Antibody mutations against a deazaflavin-dependent oxidoreductase

The surface this antibody Fv covers combines an acidic N-terminus, several loops, a hydrophobic patch on strands and a helix bearing aromatic and charged side chains. It belongs to a deazaflavin-dependent oxidoreductase (nitroreductase family) from Micrococcales. All structures and effects on binding here are a model's predictions, presumably reasonable but not measured.

Target: MTETDDEVVAAFRAGRTPPGMHADRLLLLTTTGRRSGDRHTSPLMRLPLPDADHVVASANASPRHPQWFRNLQVDPLVHVEVLGEEYDAVAQVLTHDEHDSAWDWILQFAPFFAEHQAGVDRTIPVVRLDRARPGEPAQGAR

Starting design: VH: QVQLQQSGDDLVKPGASVKLSCKASGYTFTDHAMDWIKQRPGQGLEWIGRIYTSNGYAYYNEIFKGKATLTVDISSSTAYIQLSSLSSEDSAVYFCARGNRFNDALPYWGQGTSVTVSS VL: DIQMTQSPASLSASVGETVTITCRTSGDILGFLAWYQQKQGKSPQLLVYNADYLVDGVPSRFSGSGSVTQYTLKISSLQPEDFGNYYCQHYSGGTSTFGGGTKVEIK

This is the structural model for those sequences.
Amino acid sequence: MTETDDEVVAAFRAGRTPPGMHADRLLLLTTTGRRSGDRHTSPLMRLPLPDADHVVASANASPRHPQWFRNLQVDPLVHVEVLGEEYDAVAQVLTHDEHDSAWDWILQFAPFFAEHQAGVDRTIPVVRLDRARPGEPAQGAR
Amino acid sequence: QVQLQQSGDDLVKPGASVKLSCKASGYTFTDHAMDWIKQRPGQGLEWIGRIYTSNGYAYYNEIFKGKATLTVDISSSTAYIQLSSLSSEDSAVYFCARGNRFNDALPYWGQGTSVTVSS
Amino acid sequence: DIQMTQSPASLSASVGETVTITCRTSGDILGFLAWYQQKQGKSPQLLVYNADYLVDGVPSRFSGSGSVTQYTLKISSLQPEDFGNYYCQHYSGGTSTFGGGTKVEIK
Repeated sequence: MTETDDEVVAAFRAGRTPPGMHADRLLLLTTTGRRSGDRHTSPLMRLPLPDADHVVASANASPRHPQWFRNLQVDPLVHVEVLGEEYDAVAQVLTHDEHDSAWDWILQFAPFFAEHQAGVDRTIPVVRLDRARPGEPAQGAR
Repeated sequence: QVQLQQSGDDLVKPGASVKLSCKASGYTFTDHAMDWIKQRPGQGLEWIGRIYTSNGYAYYNEIFKGKATLTVDISSSTAYIQLSSLSSEDSAVYFCARGNRFNDALPYWGQGTSVTVSS
Repeated sequence: DIQMTQSPASLSASVGETVTITCRTSGDILGFLAWYQQKQGKSPQLLVYNADYLVDGVPSRFSGSGSVTQYTLKISSLQPEDFGNYYCQHYSGGTSTFGGGTKVEIK
């Protein structure tokens, strides 16, 4: 099995996952391309903190922010697919205090993110996915 | 199909260095870390280290610091391990193995490269 | 650093028996533990990750369990293809460690 993002997305939607990847830890995030306007779907680790699903913009400790994160900075209205449901959300890039609190919680479930952060100069962003209410416009980062 | 193709077996002299390669295909190379594992004849698995392919940062098992150096070449999707100051204790099979996106379990392994240090 | 003790080092069993292999750790690894099978002359194969998640395609007679510092791999109703070597691996934090291995032999 090849394991490109497109193939992981297709497998998840078909009820399959690559070896060693569990469906309840997978989140598909669809963002709008900031240059093209095209929709792009990225398979990400699902972090279901008590208030909402969260995602981490690490991209395997890349020195640069991933494209999906750059997309949602411009257009924060995103679509989320997780096991058993899908929903629209407004992406909220967490502030310093909220970021640090979420980061500490995330490290309890995914301690390898500490290694990612140690390997890069950028602060790895944490994004909260606030479920959009019908008719509610995107509000940007809060 | 995810594949890790390792370089051919080496016969080397004590005191020399060797550089082994692991060429990845079937996935986006920079999306996953690469681990290296040593197995001496008839012995168990020893974790050498992990390199994050997107930034080149490596973590080492303490006993391999100064012995092993992990590097990557993103343009060729290839990971490398260099072993220095070879002795008979370095005679082993060396595996590369790719971690998962969401954990460091190792679902994909190369075929292994045998290094024999002649004395 | 987290120390790992895998036991037993070897065991003999007949086809159809159930066997259990144990890994103990010196500190809490939060369930970040995998199990591998290695046949002679082959690369290891992942069976179980995150303590109890079975890899798709691995026979259901394999199961993992445990928490905190003690983890087990159970092989129910051993088959001829199950004889070989088994290793646990923890991956909590920046380093990783394999257990010493368990050789499962036909009685």

H: and L: mark the antibody's heavy and light chains, each numbered sequentially; unprefixed residues are the target's. Each mutant is built on and compared with the reference, the best design so far.

1. Problem: What follows from Y to F at position H:108, L to I at L:30, Y to V at L:49 and Y to N at L:53? Solution: Predicted affinity decreases. In CDR-H3, H:F108 lacks the hydroxyl that bonded to E3 and also leaves P19. Framework residue L:V49 still touches G20 but loses the tyrosine's contacts with M21 and H22. L:I30 still grazes Q108, and L:N53 stays against H22. The lost tyrosine contacts are plausible causes, though none is isolated.

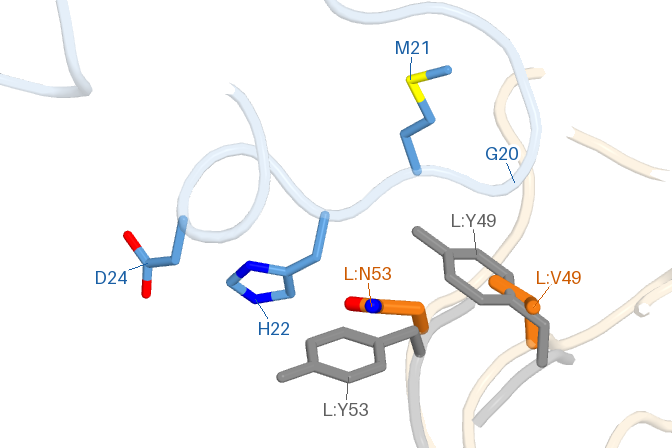
The mutations at L:49 and L:53 near G20, M21 and H22, with old side chains gray, new ones orange and target residues blue. Throughout, dashed lines are the polar contacts of just the one model drawn; the description keeps to bonds found in a majority of the models.

2. Problem: How does F to G at position H:102, in CDR-H3, fare? Solution: The mutant scores far below the reference and cannot be placed reliably. The phenylalanine lay against M21, R25, L26, L44 and M45. Glycine has no side chain to cover this largely hydrophobic patch, which suggests the ring is an anchor.

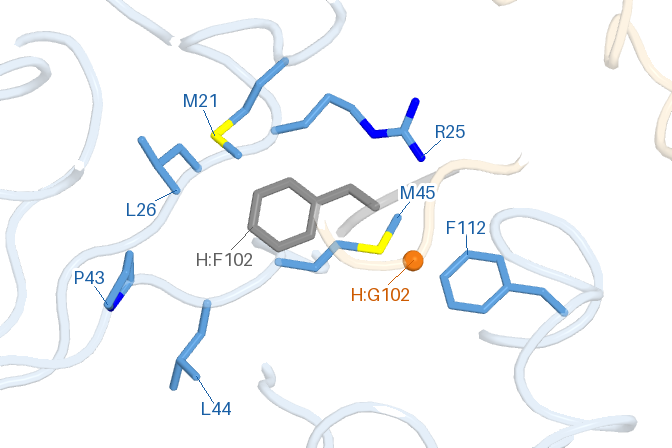
F to G at H:102, overlaid on the reference pose beside M21, L26, L44 and M45.

3. Problem: What about Y to K at position H:59, F to Y at H:102, D to S at H:104 and Y to H at L:49? Solution: Binding is predicted to be much weaker, with no dependable pose. Removing the charge of H:D104 near E115 might seem helpful, but the mutant also alters the ring on the hydrophobic patch and replaces tyrosines that bonded to the backbones of E115 and H22. The blame cannot be divided.

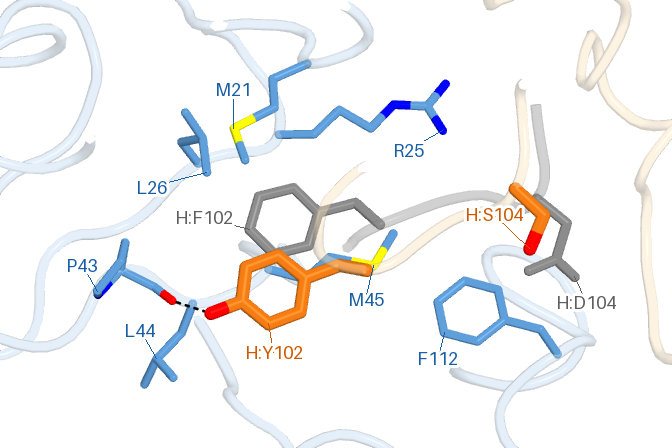
The mutations at H:102 and H:104 near L26, M45 and F112.

4. Problem: What does Y to K at position H:52, in CDR-H2, do? Solution: This mutant is far inferior by the score, and its placement is uncertain. The tyrosine hydrogen-bonded to E115 and rested against it and H116. Lysine could in principle pair with E115, but its flexible, charged chain may suit this spot beside H:R50 poorly.

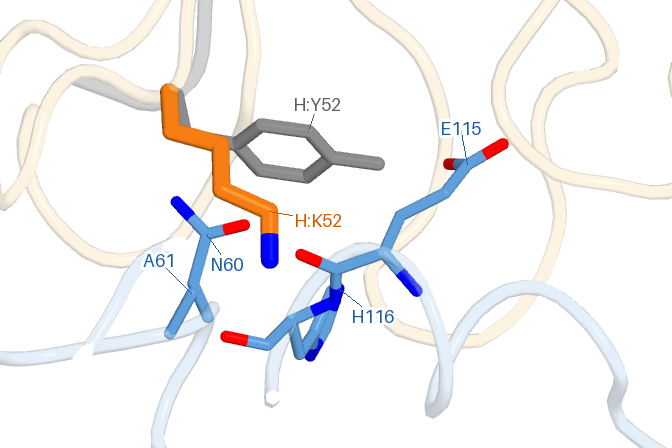
Y to K at H:52, overlaid on the reference pose beside E115 and H116.

5. Problem: What is the effect of S to P at position L:96, in CDR-L3? Solution: Predicted affinity increases, and this mutant becomes the reference. Neither residue touches the target consistently. Elsewhere, H:N100 and L:Y49 gain contacts with M21 and H:Q1 bonds to M1, while H:S54 loses its bond to S62. Proline may stiffen the loop and act indirectly, but its own contacts explain nothing.

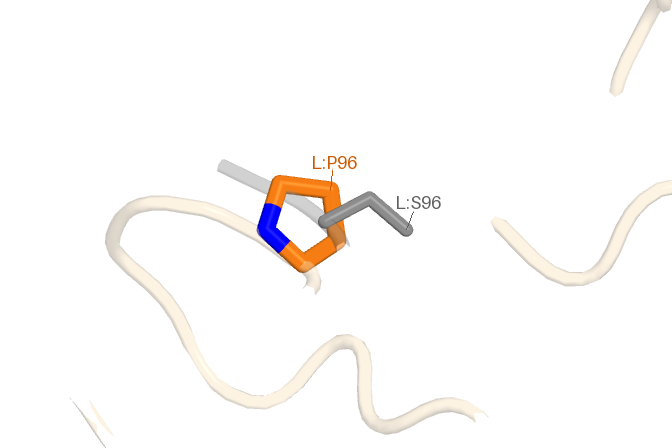
S to P at L:96, with no target residue near enough to draw.

6. Problem: How does Y to L at position H:52 compare? Solution: It scores level with the reference, which stays. Leucine keeps the contact with H116 but loses E115, as does H:R50, while H:N55 gains P63. Given the lysine result, uncharged bulk against H116 seems to matter more than the hydrogen bond.

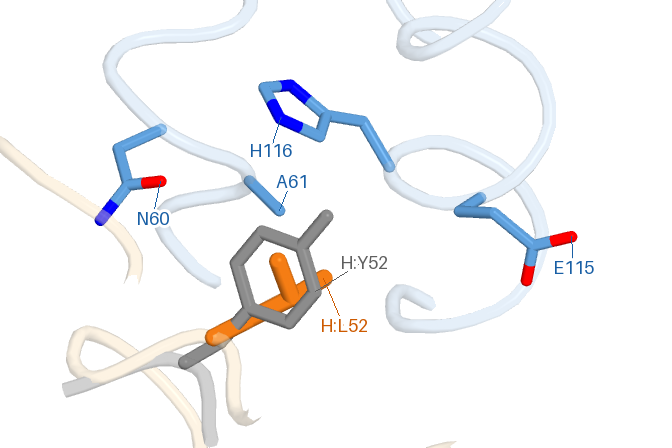
Y to L at H:52 beside E115 and H116.

7. Problem: What results from G to P at position H:26, F to M at H:102, Y to F at H:108 and F to L at L:32? Solution: The modelled interaction gets much weaker. In CDR-H1, proline, which has no amide hydrogen, touches T2 and loses glycine's backbone bond to E3. H:F108 also stops bonding to E3. H:M102 no longer reaches L44, and L:L32 in CDR-L1 keeps P111 but loses F109. These losses may add up.

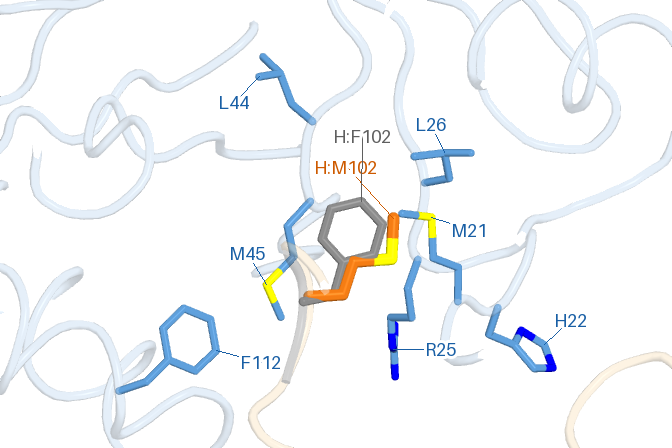
F to M at H:102 among M21, L26, L44 and M45.

8. Problem: What happens with N to L at position H:100, in CDR-H3? Solution: The mutant is predicted to bind more weakly. Asparagine bonded to the G20 backbone and touched M21; leucine merely rests against G20, and H:N103 loses its own bond there. Exposed backbone probably favors a polar neighbor.

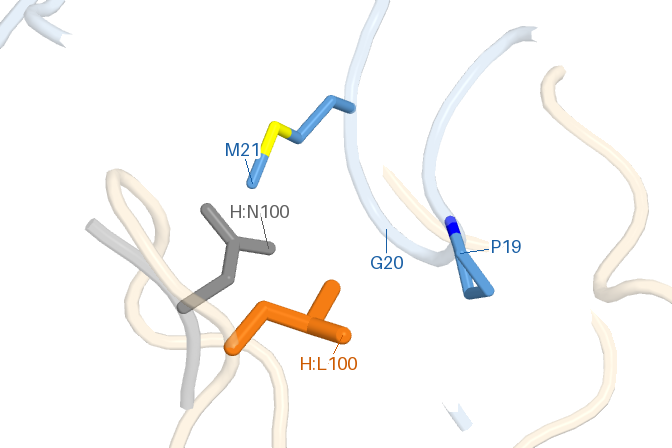
N to L at H:100 beside P19, G20 and M21.

9. Problem: Consider Y to S at position H:52, R to Y at H:101, Y to R at L:49 and S to K at L:92. What changes? Solution: Predicted affinity drops sharply, and no trustworthy pose emerges. H:R101's salt bridge to D5 is removed along with the rings that met H116 and the G20–H22 loop; L:S92 only brushed P111. Any of the removals could contribute.

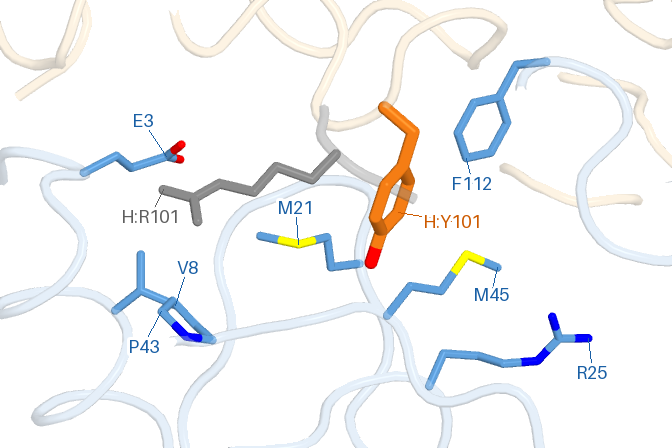
R to Y at H:101, overlaid on the reference pose near E3, M21 and P43.

10. Problem: How do A to F at position H:33, Y to L at H:52, Y to D at H:108 and F to L at L:32 fare together? Solution: They score far below the reference. H:D108 loses E3 and P19, perhaps repelled by the glutamate, and H:V2 and H:G26 also let go of E3. L:L32 again loses F109, while H:F33, despite its size, only grazes N60. H:L52 was tolerated alone, so suspicion falls on the others.

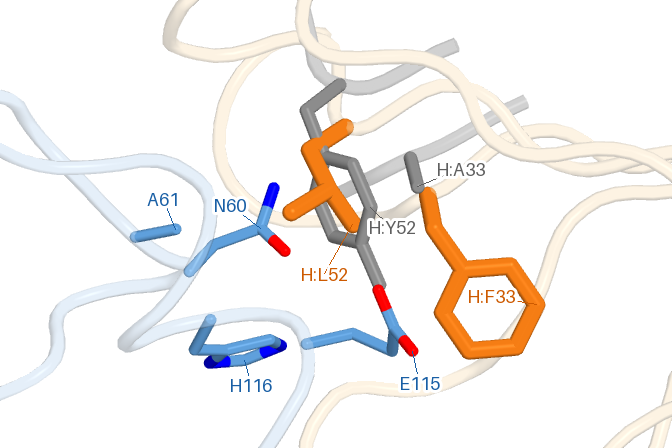
The mutations at H:33 and H:52 near N60, E115 and H116.

11. Problem: What comes of A to V at position H:33, R to S at H:98, R to W at H:101 and P to Y at H:107? Solution: Much weaker binding is predicted, without a reliable pose. The CDR-H3 arginines paired with E3 and D5, and neutral replacements cannot make salt bridges. That is a likely cause, although the changes beside N60 and P19 could contribute.

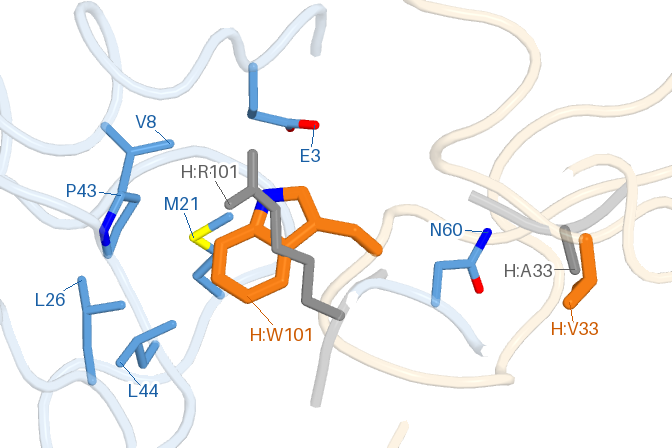
The mutations at H:33 and H:101 near E3, M21 and N60.

12. Problem: What about T to S at position H:30, F to Y at H:102, D to L at H:104 and Y to F at L:49? Solution: The mutant is inferior by the score. H:S30 keeps the backbone bond to N60, H:L104 settles against F112, and H:Y102 trades contact with R25 for a bond to the P43 backbone. L:F49 keeps its packing but cannot bond to the M21 and H22 backbone. That loss, or a hydroxyl in the hydrophobic patch, may outweigh the gains.

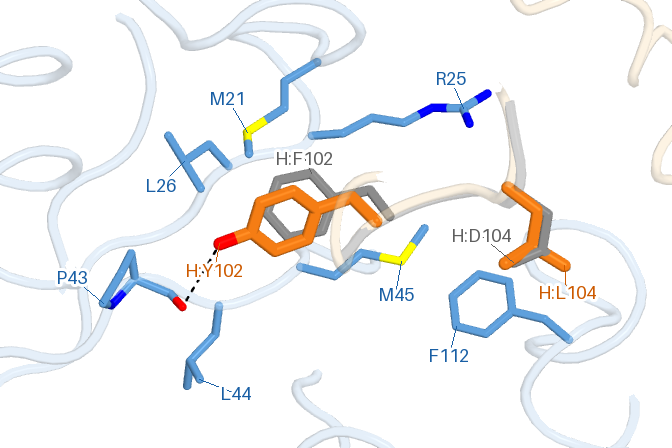
The mutations at H:102 and H:104 near R25, P43 and F112.

13. Problem: What does P to G at position H:107, in CDR-H3, do? Solution: Predicted affinity is about unchanged, and the reference stays. The contact with P19 disappears and H:N100 loses G20 and M21, while H:R101 gains a salt bridge to E3. The proline appears dispensable.

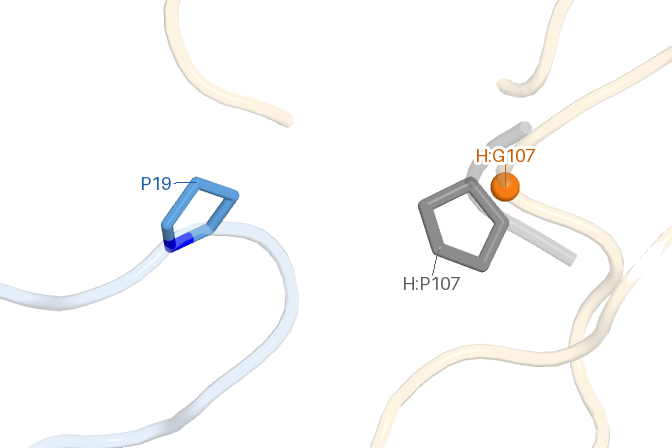
P to G at H:107 beside P19.

14. Problem: What follows from H to Y at position H:32, P to G at H:107, L to K at L:30 and V to A at L:55? Solution: The modelled interaction gets stronger, and all these mutations are kept. In CDR-H1, histidine only brushed N60; the longer tyrosine hydrogen-bonds to E3 while its backbone bonds to N60. The other new residues make no lasting target contact, though L:D56 now meets P19 and H:N100 loses its bond to G20. H:Y32 is the likeliest contributor, but it is not tested alone.

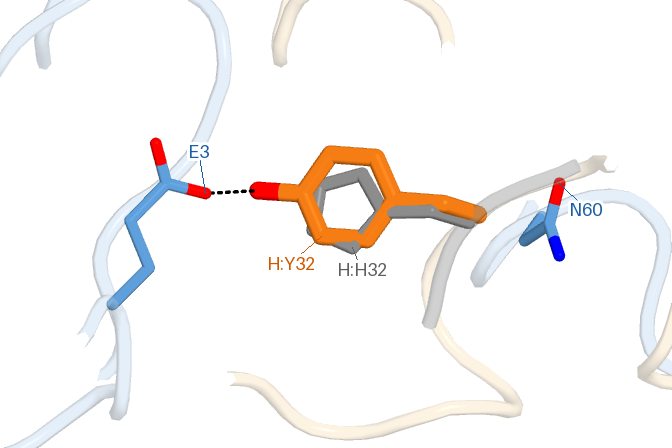
H to Y at H:32 with E3 and N60.

The best design is mutant 14, carrying L:P96, H:Y32, H:G107, L:K30 and L:A55. It scores far above the start, with a confidently predicted interface.

Final design: VH: QVQLQQSGDDLVKPGASVKLSCKASGYTFTDYAMDWIKQRPGQGLEWIGRIYTSNGYAYYNEIFKGKATLTVDISSSTAYIQLSSLSSEDSAVYFCARGNRFNDALGYWGQGTSVTVSS VL: DIQMTQSPASLSASVGETVTITCRTSGDIKGFLAWYQQKQGKSPQLLVYNADYLADGVPSRFSGSGSVTQYTLKISSLQPEDFGNYYCQHYSGGTPTFGGGTKVEIK

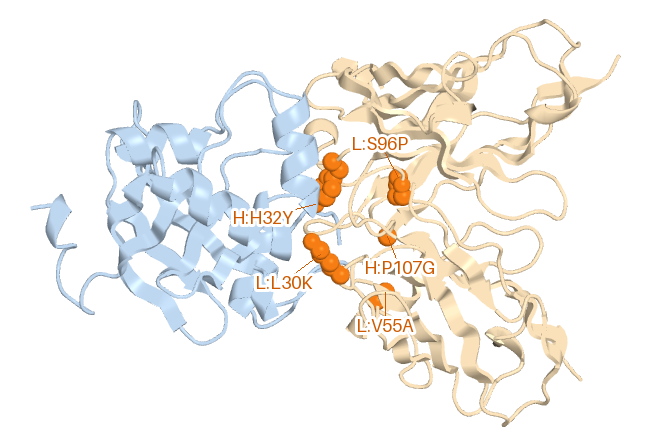
The final complex, with the target pale blue, the antibody pale orange and the changed side chains as orange spheres.

The predictions favor phenylalanine at H:102 against L26, L44 and M45, uncharged bulk at H:52 against H116, polar asparagine at H:100 beside G20, and proline at L:96 away from the target. Less directly, from combined mutations, they favor arginines at H:98 and H:101 and tyrosines at H:32 and H:108 facing acidic E3 and D5, glycine at H:26, phenylalanine at L:32 against F109 and P111, and tyrosine at L:49. They argue against stripping the H:102 ring, putting lysine at H:52 or leucine at H:100 and, more tentatively, removing the partners of E3 and D5 or placing an acid beside them.